The target was a phosphoribosyltransferase.

Target sequence: MKIRNYSWNDFDAAVMASQRPEGKSLYGLPRGGLIFAVALSHKYNLPLIDYPDSHTILIDDIADKGKNIYKARQQFGLLTAVVLVKRHSCRASNILFIEEVKTEDWIVFPWENKEKAQEDYRQYISRK

Starting minibinder sequence: MSKEKKKELKELDKTFKQLEKVIERRFKRNPSYSPKDQKEMREFIKNLREALAEEIKEGERVDGFMSALKSFVKKASDSDSDN

Predicted structure:
């Protein structure tokens, strides 16, 4: 397992590669999903909303085990999700992604606090 | 630090001050946001600003995202003005 720094350039490329979400509105899963949702809202002129409905697309940064998507679907219904990164091991249905990864690399997004992310990574590998 | 970087940092500060106002109005209009949710969102916004500022200082480009954020802040401010 390695640390992978997901840069702002990687993010820009992901937005460039994206397809228009098939829905009427976007809901960014707090908190990292909001960044991708803002970018998609801008690119495709789709409204960002505070409370999803049946026409809303969920936006997140990573689907590792799908925990945050699962929680959102329990509250708002079986909505399609779009993420930057989906792990191949994620079994959740109906998740569209820019990138699917087979590795368990520790991904650090550019909006994360770098000092905290480094400490979290060190703590994680020290427990292995 | 160059004049270009100083100008970008001032624009970042201006945008985030507007974003903070948008977010605080939403907390006041909708009391269902728990104090914990509010605290976590404020901390996230602070960390996001710091992350973007560091990229600007290092000479990295954040123009794409900044354009999207400015657009979001403007739209959110316009829709809130009806209240």
């Amino acid at each position: 397992m390695k640390i992978r720094n997901y840069s702002w350039n990687d993010f820009d490329a992901a937005v460039m590669a994206s397809q228009r979400p098939e829905g009427k509105s976007l809901y960014g899963l707090p908190r990292g999903g909001l960044i991708f949702a803002v970018a998609l809202s801008h690119k495709y002129n789709l409204p960002l909303i505070d409370y999803p409905d049946s026409h809303t697309i969920l936006i997140d940064d990573i689907a590792d085990k799908g925990k945050n998507i699962y929680k959102a679907r329990q509250q708002f219904g079986l909505l399609t999700a779009v993420v930057l990164v989906k792990r191949h091991s994620c079994r959740a249905s109906n998740i569209l992604f820019i990138e699917e990864v087979k590795t368990e690399d520790w991904i650090v997004f550019p909006w994360e606090n770098k000092e905290k992310a480094q400490e979290d990574y060190r703590q994680y590998i020290s427990r292995k | 630090m160059s004049k270009e970087k100083k100008k970008e940092l001032k624009e970042l500060d201006k945008t985030f001050k507007q974003l903070e106002k948008v977010i605080e109005r939403r907390f006041k209009r909708n009391p269902s946001y728990s104090p914990k949710d509010q605290k976590e969102m404020r901390e996230f916004i602070k960390n996001l600003r710091e992350a973007l500022a560091e990229e600007i200082k290092e000479g990295e480009r954040v123009d794409g995202f900044m354009s999207a954020l400015k657009s979001f802040v403007k739209k959110a401010s316009d829709s809130d003005s009806d209240n």

Every structure and binding outcome described here was predicted by computation, and none was measured.

The first design carried A68V/S71L in the binder's third helix, where Ala68 rested against the target's Val38 and His42, and Ser71 grazed that histidine. Predicted affinity fell, so the starting sequence remained the working design. The variant could not be placed reliably on the target. The larger side chains may have crowded a close fit, though neither swap was tested alone.

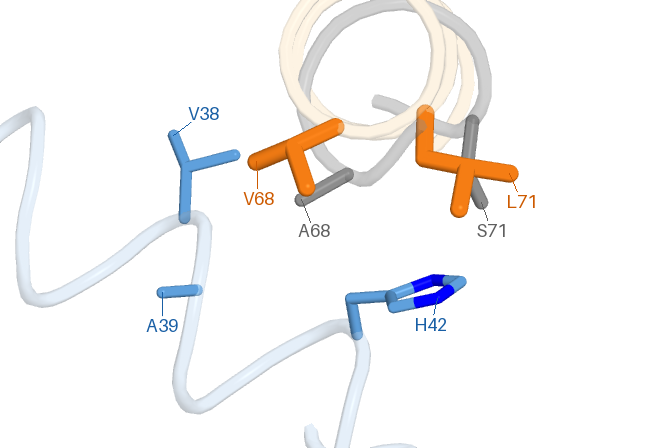
A68V/S71L beside target Val38, Ala39 and His42, with old side chains in gray, new ones in orange and target residues in blue. Only one of the repeated predictions is pictured each time, with dashes for its possible hydrogen bonds; the text counts only contacts that most of the models share.

G64N/S67T altered the same helix. Gly64 had no stable partner on the target, and Ser67 only brushed target His42. Predicted affinity rose sharply, and both swaps entered the working design. The new Asn64 lay against target Asp12 and hydrogen-bonded to it, while Thr67 stayed as marginal as the serine. An amide can donate a hydrogen bond to a carboxylate, which made Asn64 the likelier contributor, although this pair alone could not establish that.

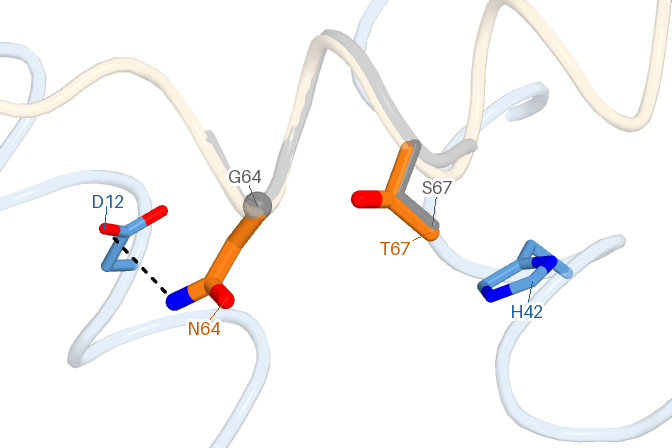
G64N/S67T with target Asp12 and His42.

Next came R26E/L52Y. In the binder's first helix, Arg26 formed a salt bridge with target Asp50, and in the second, Leu52 leaned on target Trp8. The result was a large fall in predicted affinity, and the pair was dropped. No dependable binding arrangement emerged. Glutamate would have faced a like charge, and tyrosine may have been too bulky beside the tryptophan, so either could have been responsible.

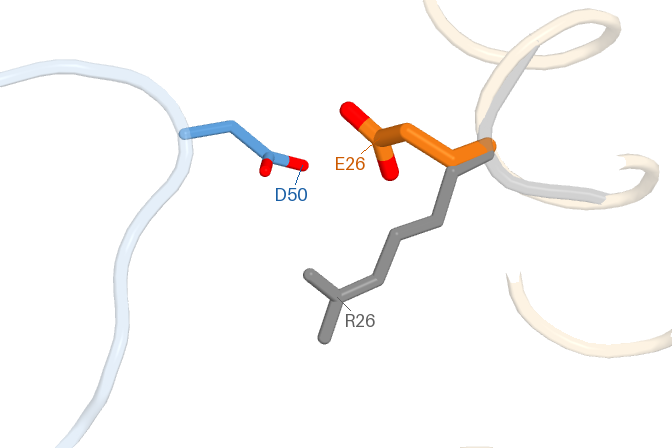
R26E laid onto the earlier design's pose, near target Asp50.

F44A removed the ring of Phe44, a second-helix residue that nestled among the target's Arg31, Gly32, Ile35 and Trp111. Predicted affinity fell steeply, and the working design kept its phenylalanine. The position of the alanine variant on the target was uncertain. A methyl group fills little of the space left by a phenyl ring, so this lone swap suggested that Phe44 was a hydrophobic anchor.

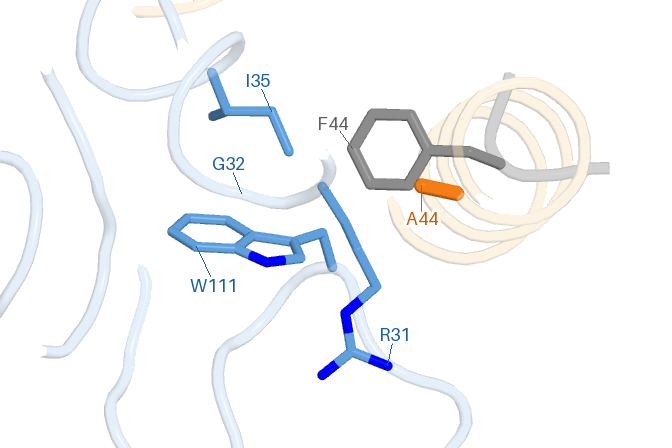
F44A among target Arg31, Gly32, Ile35 and Trp111.

F44E/K75R put an acid in place of that ring and also replaced the binder's Lys75, which hydrogen-bonded to target Asn45. This design was set aside after predicted affinity fell heavily. Glu44 touched target Arg31 and hydrogen-bonded to the Gly32 backbone but did not engage Ile35 or Trp111, and Arg75 merely skimmed target Ser41 and Asn45. The first helix gained contacts, yet the salt bridges from binder Arg26 to target Asp50 and from binder Glu40 to target Arg31 disappeared. A polar contact was probably poor compensation for the ring's packing, though K75R may have shared the blame.

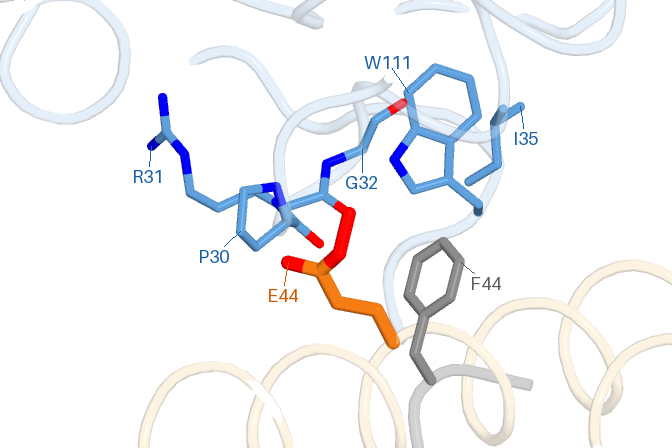
F44E with target Pro30, Arg31, Gly32, Ile35 and Trp111.

In E40D/F44D, aspartates replaced both Glu40, the salt-bridge partner of target Arg31, and Phe44, which spanned from that arginine to target Trp111. Predicted affinity fell far below that of the working design. Asp44 took over the salt bridge, the shorter Asp40 had no lasting contact, and binder Met41 and Ala51 parted from target Leu34 and Trp111, respectively. Pairing with the arginine apparently could not substitute for covering the nonpolar surface beside it.

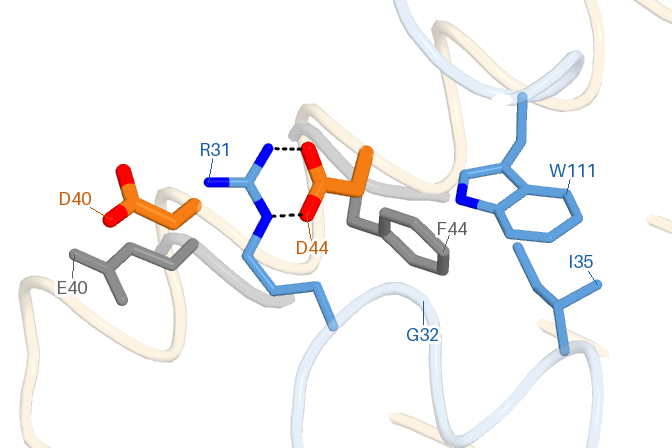
E40D/F44D near target Arg31, Gly32, Ile35 and Trp111.

E40Y/F44Y exchanged the same two neighbors of target Arg31 for tyrosines. Here too the fall in predicted affinity was large, and neither swap was kept. Tyr40 lay against the arginine without a salt bridge. Tyr44 hydrogen-bonded to the arginine's backbone and still met target Gly32 and Ile35, but missed Trp111. The added hydroxyl may have displaced the ring, or the lost charge at position 40 may have mattered more.

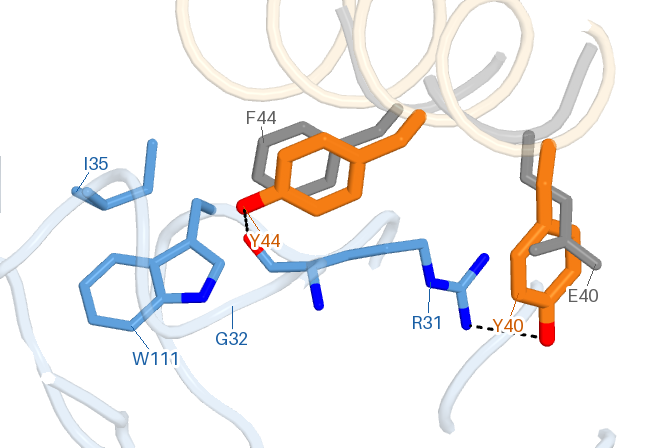
E40Y/F44Y alongside target Arg31, Gly32, Ile35 and Trp111.

N30Y/A68W introduced aromatic groups at binder Asn30, a loop residue in glancing contact with target Asp50, and at Ala68, which faced target Val38 and His42. Predicted affinity fell markedly, leaving the working design as it was. The modelled complex was too uncertain for its contacts to be read. Together with the earlier valine design, it hinted at limited room around position 68, although each enlargement had come with another swap.

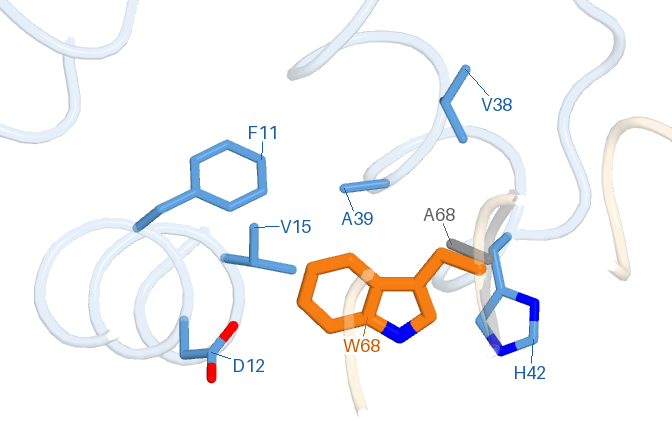
A68W amid target residues including Phe11, Val38, Ala39 and His42.

N64G restored the original glycine in place of the asparagine bonded to target Asp12, while retaining Thr67. A steep fall in predicted affinity followed, so Asn64 stayed. Gly64 hardly reached the aspartate, and new hydrogen bonds from binder Arg26 to the target backbone did not compensate. This reversal isolated the value of Asn64, which probably came from its hydrogen bond and perhaps also from a less flexible helix.

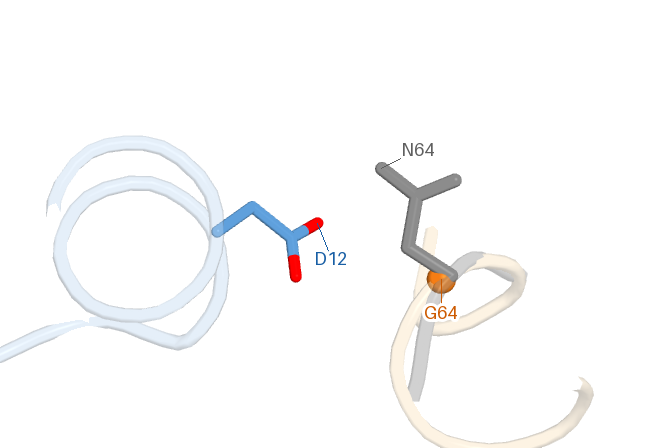
N64G opposite target Asp12.

L48S/V62L changed binder Leu48, which sat against target Trp8 and Ile35, and the loop residue Val62, which also met Trp8. The design was discarded, its predicted affinity having fallen greatly. It had no trustworthy placement on the target. Small, polar serine probably left a hydrophobic gap, but a poor fit of the longer leucine in the loop could not be excluded.

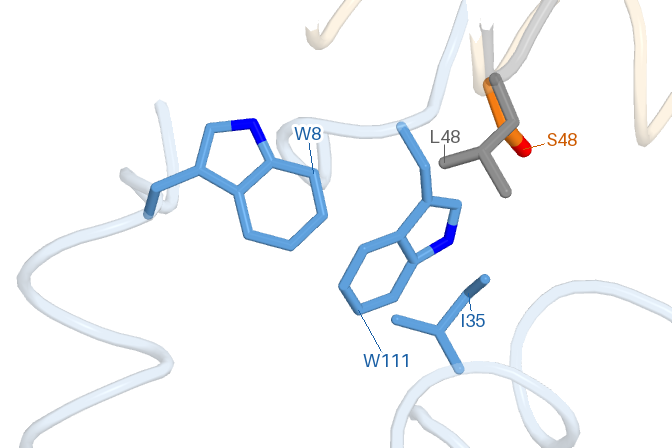
L48S laid onto the earlier design's pose, with target Trp8, Ile35 and Trp111.

R61Q/F65L involved binder Arg61, then only lightly touching target Trp8, and Phe65, which reached from the third helix to target Trp8, Ile35 and Val38. Predicted affinity fell by a wide margin, and both swaps were left behind. The binder shifted, Gln61 found no stable partner, and Leu65 kept the tryptophan and isoleucine but lost Val38. Binder Val62 also came away from Trp8. Leucine may have been too small to span this patch and hold the binder in register.

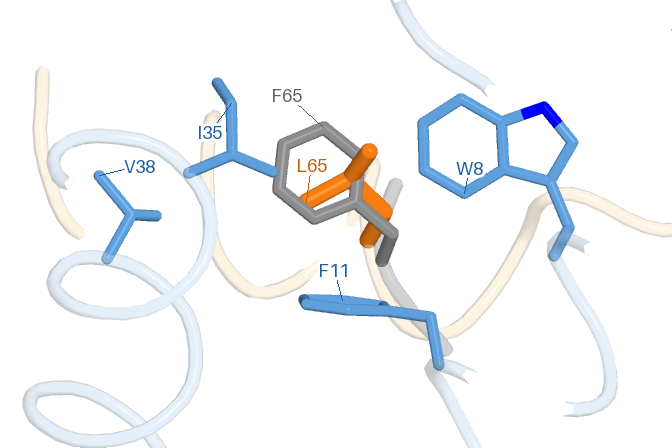
F65L with target Trp8, Phe11, Ile35 and Val38.

L19F was a single swap in the first helix, where Leu19 made no consistent contact with the target. Predicted affinity rose, and this became the working design. Phe19 reached target Leu34, while binder Arg29 gained a salt bridge with target Asp50 and binder Asn30 a hydrogen bond to target Tyr27. The larger ring may have helped directly, by covering nonpolar surface, or indirectly, by adjusting how the first helix sat.

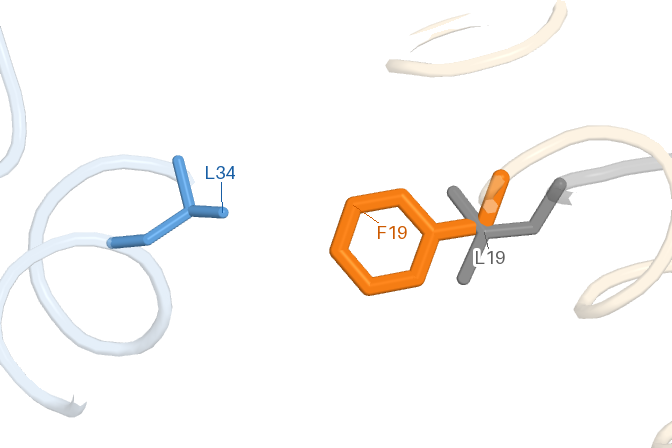
L19F near target Leu34.

A51G/E55G removed two side chains from the second helix, where Ala51 touched target Trp111 and Glu55 lay along target Trp8. With this pair predicted affinity rose, and both glycines joined the working design. The Gly51 backbone hydrogen-bonded to Trp8, which Gly55 only grazed. Binder Glu60 now lay against Trp8 and bonded to its backbone, and binder Asn47 met target Asn113. Meanwhile, Phe19 lost target Leu34 and Arg26 lost target Asp50. Glycine usually costs helix stability, but here the extra room may have let the helix and adjoining loop settle around the tryptophan. Neither swap could be credited separately.

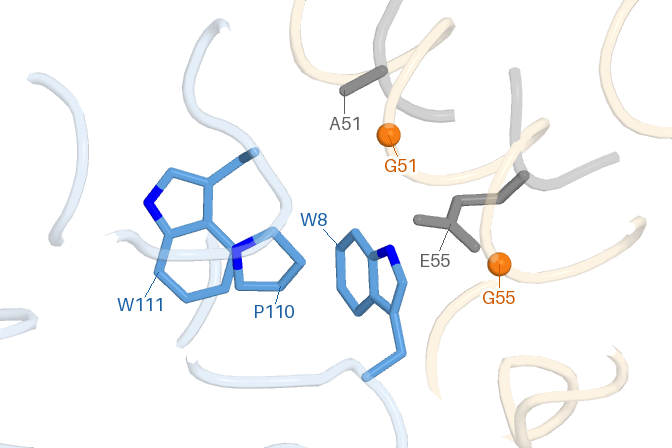
A51G/E55G beside target Trp8, Pro110 and Trp111.

N47D turned the binder amide resting on target Asn113 into an acid. Predicted affinity was essentially unchanged, and the working design retained Asn47. Asp47 made the same contact, suggesting that this spot accepted a similarly sized side chain with or without a charge.

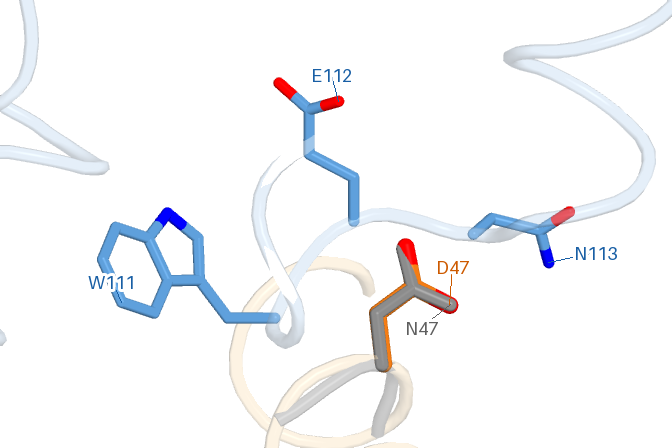
N47D with target Trp111, Glu112 and Asn113.

N47D/V62T combined that swap beside target Asn113 with a change to the loop valine on target Trp8. Predicted affinity held about level, so neither was adopted. Asp47 now hydrogen-bonded to Asn113, and Thr62, similar in shape to valine, preserved the tryptophan contact. The added bond brought no evident gain, perhaps because it merely replaced bonds to water.

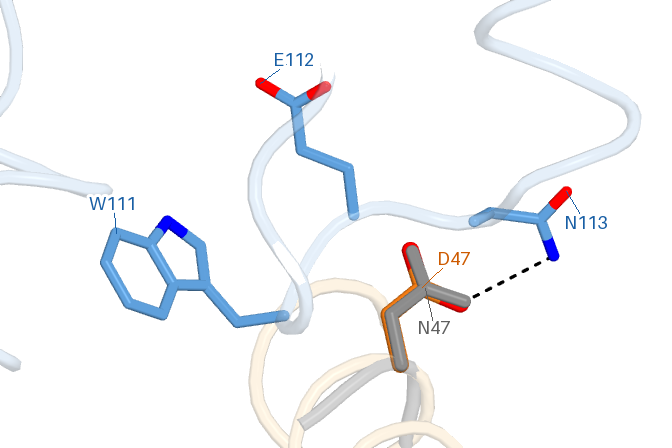
N47D from the paired design, near target Trp111, Glu112 and Asn113.

K74R/S81A altered Lys74 and Ser81 in the third helix, neither of which steadily engaged the target. There was little movement in predicted affinity, and the working design stood. Arg74 and Ala81 also stayed clear of the interface, which probably explained the neutral result.

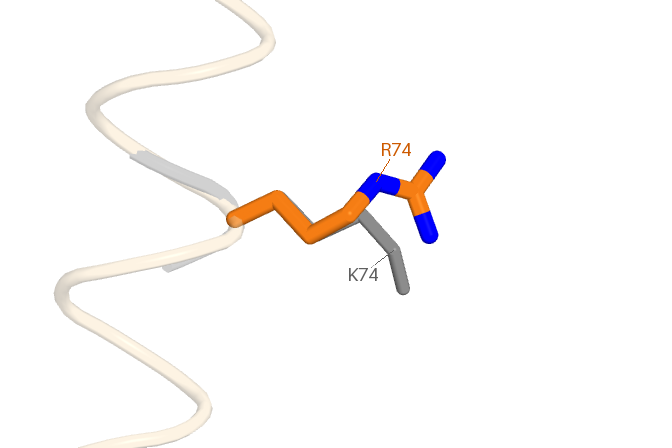
K74R, with no target residue close enough to be drawn.

K5Q/R61A replaced binder Lys5, which had no regular target contact, and Arg61, which by now formed a salt bridge with target Asp12 and bonded through its backbone to target Asn9. Predicted affinity stayed much the same, and the swaps were not carried forward. Gln5 remained uninvolved, while Ala61 lost the salt bridge but kept the backbone bond and still touched Asp12. The charge at position 61 therefore seemed dispensable.

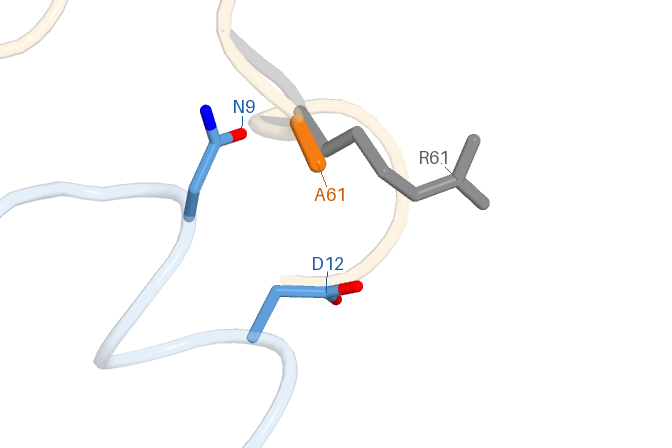
R61A beside target Asn9 and Asp12.

The best design overall carried L19F/A51G/E55G/G64N/S67T. Its predicted affinity had risen far above that of the start, and its interface was modelled with confidence.

Final minibinder sequence: MSKEKKKELKELDKTFKQFEKVIERRFKRNPSYSPKDQKEMREFIKNLREGLAEGIKEGERVDNFMTALKSFVKKASDSDSDN

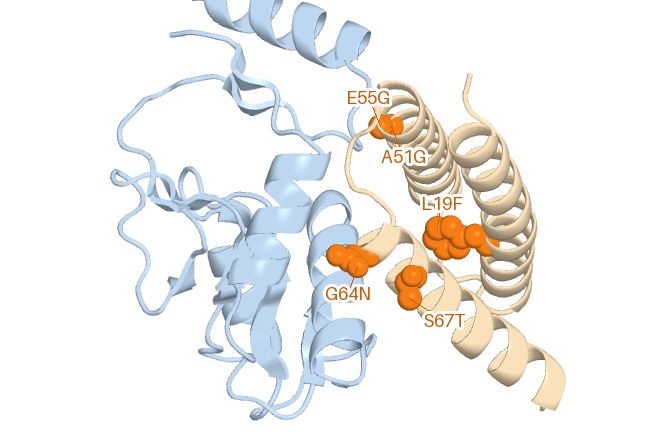
The whole final complex, with the target in pale blue, the binder in pale orange and side chains that differ from the start as orange spheres.

For this target, the predictions favored a hydrophobic core bordered by well-placed polar groups. Binder Phe44 covered target Arg31, Ile35 and Trp111, and binder Phe65 spanned target Trp8, Phe11, Ile35 and Val38. The binder's aliphatic Leu48, Leu52 and Val62 gathered around Trp8, while its small Ala68 and aromatic Phe72 met Val38. At the border, the clearest preference was for Asn64 as a hydrogen-bond partner of target Asp12, and binder Glu40 kept its pairing with target Arg31. The predictions also favored glycines at positions 51 and 55, taken together, with the nearby loop bonding to target Trp8 and Asn9. Phenylalanine was preferred at position 19, although its direct contact did not persist.

The swaps tried at binder positions 5, 47, 74 and 81 were tolerated, as were Ala61 and Thr62. The firmest warning was against removing the Phe44 ring, whose loss was not made good by new polar contacts. On the less certain evidence of paired swaps, the predictions also disfavored replacing Glu40, putting tyrosine at 44 or 52, shrinking binder Leu48 or Phe65, enlarging Ala68, and reversing the charge of Arg26.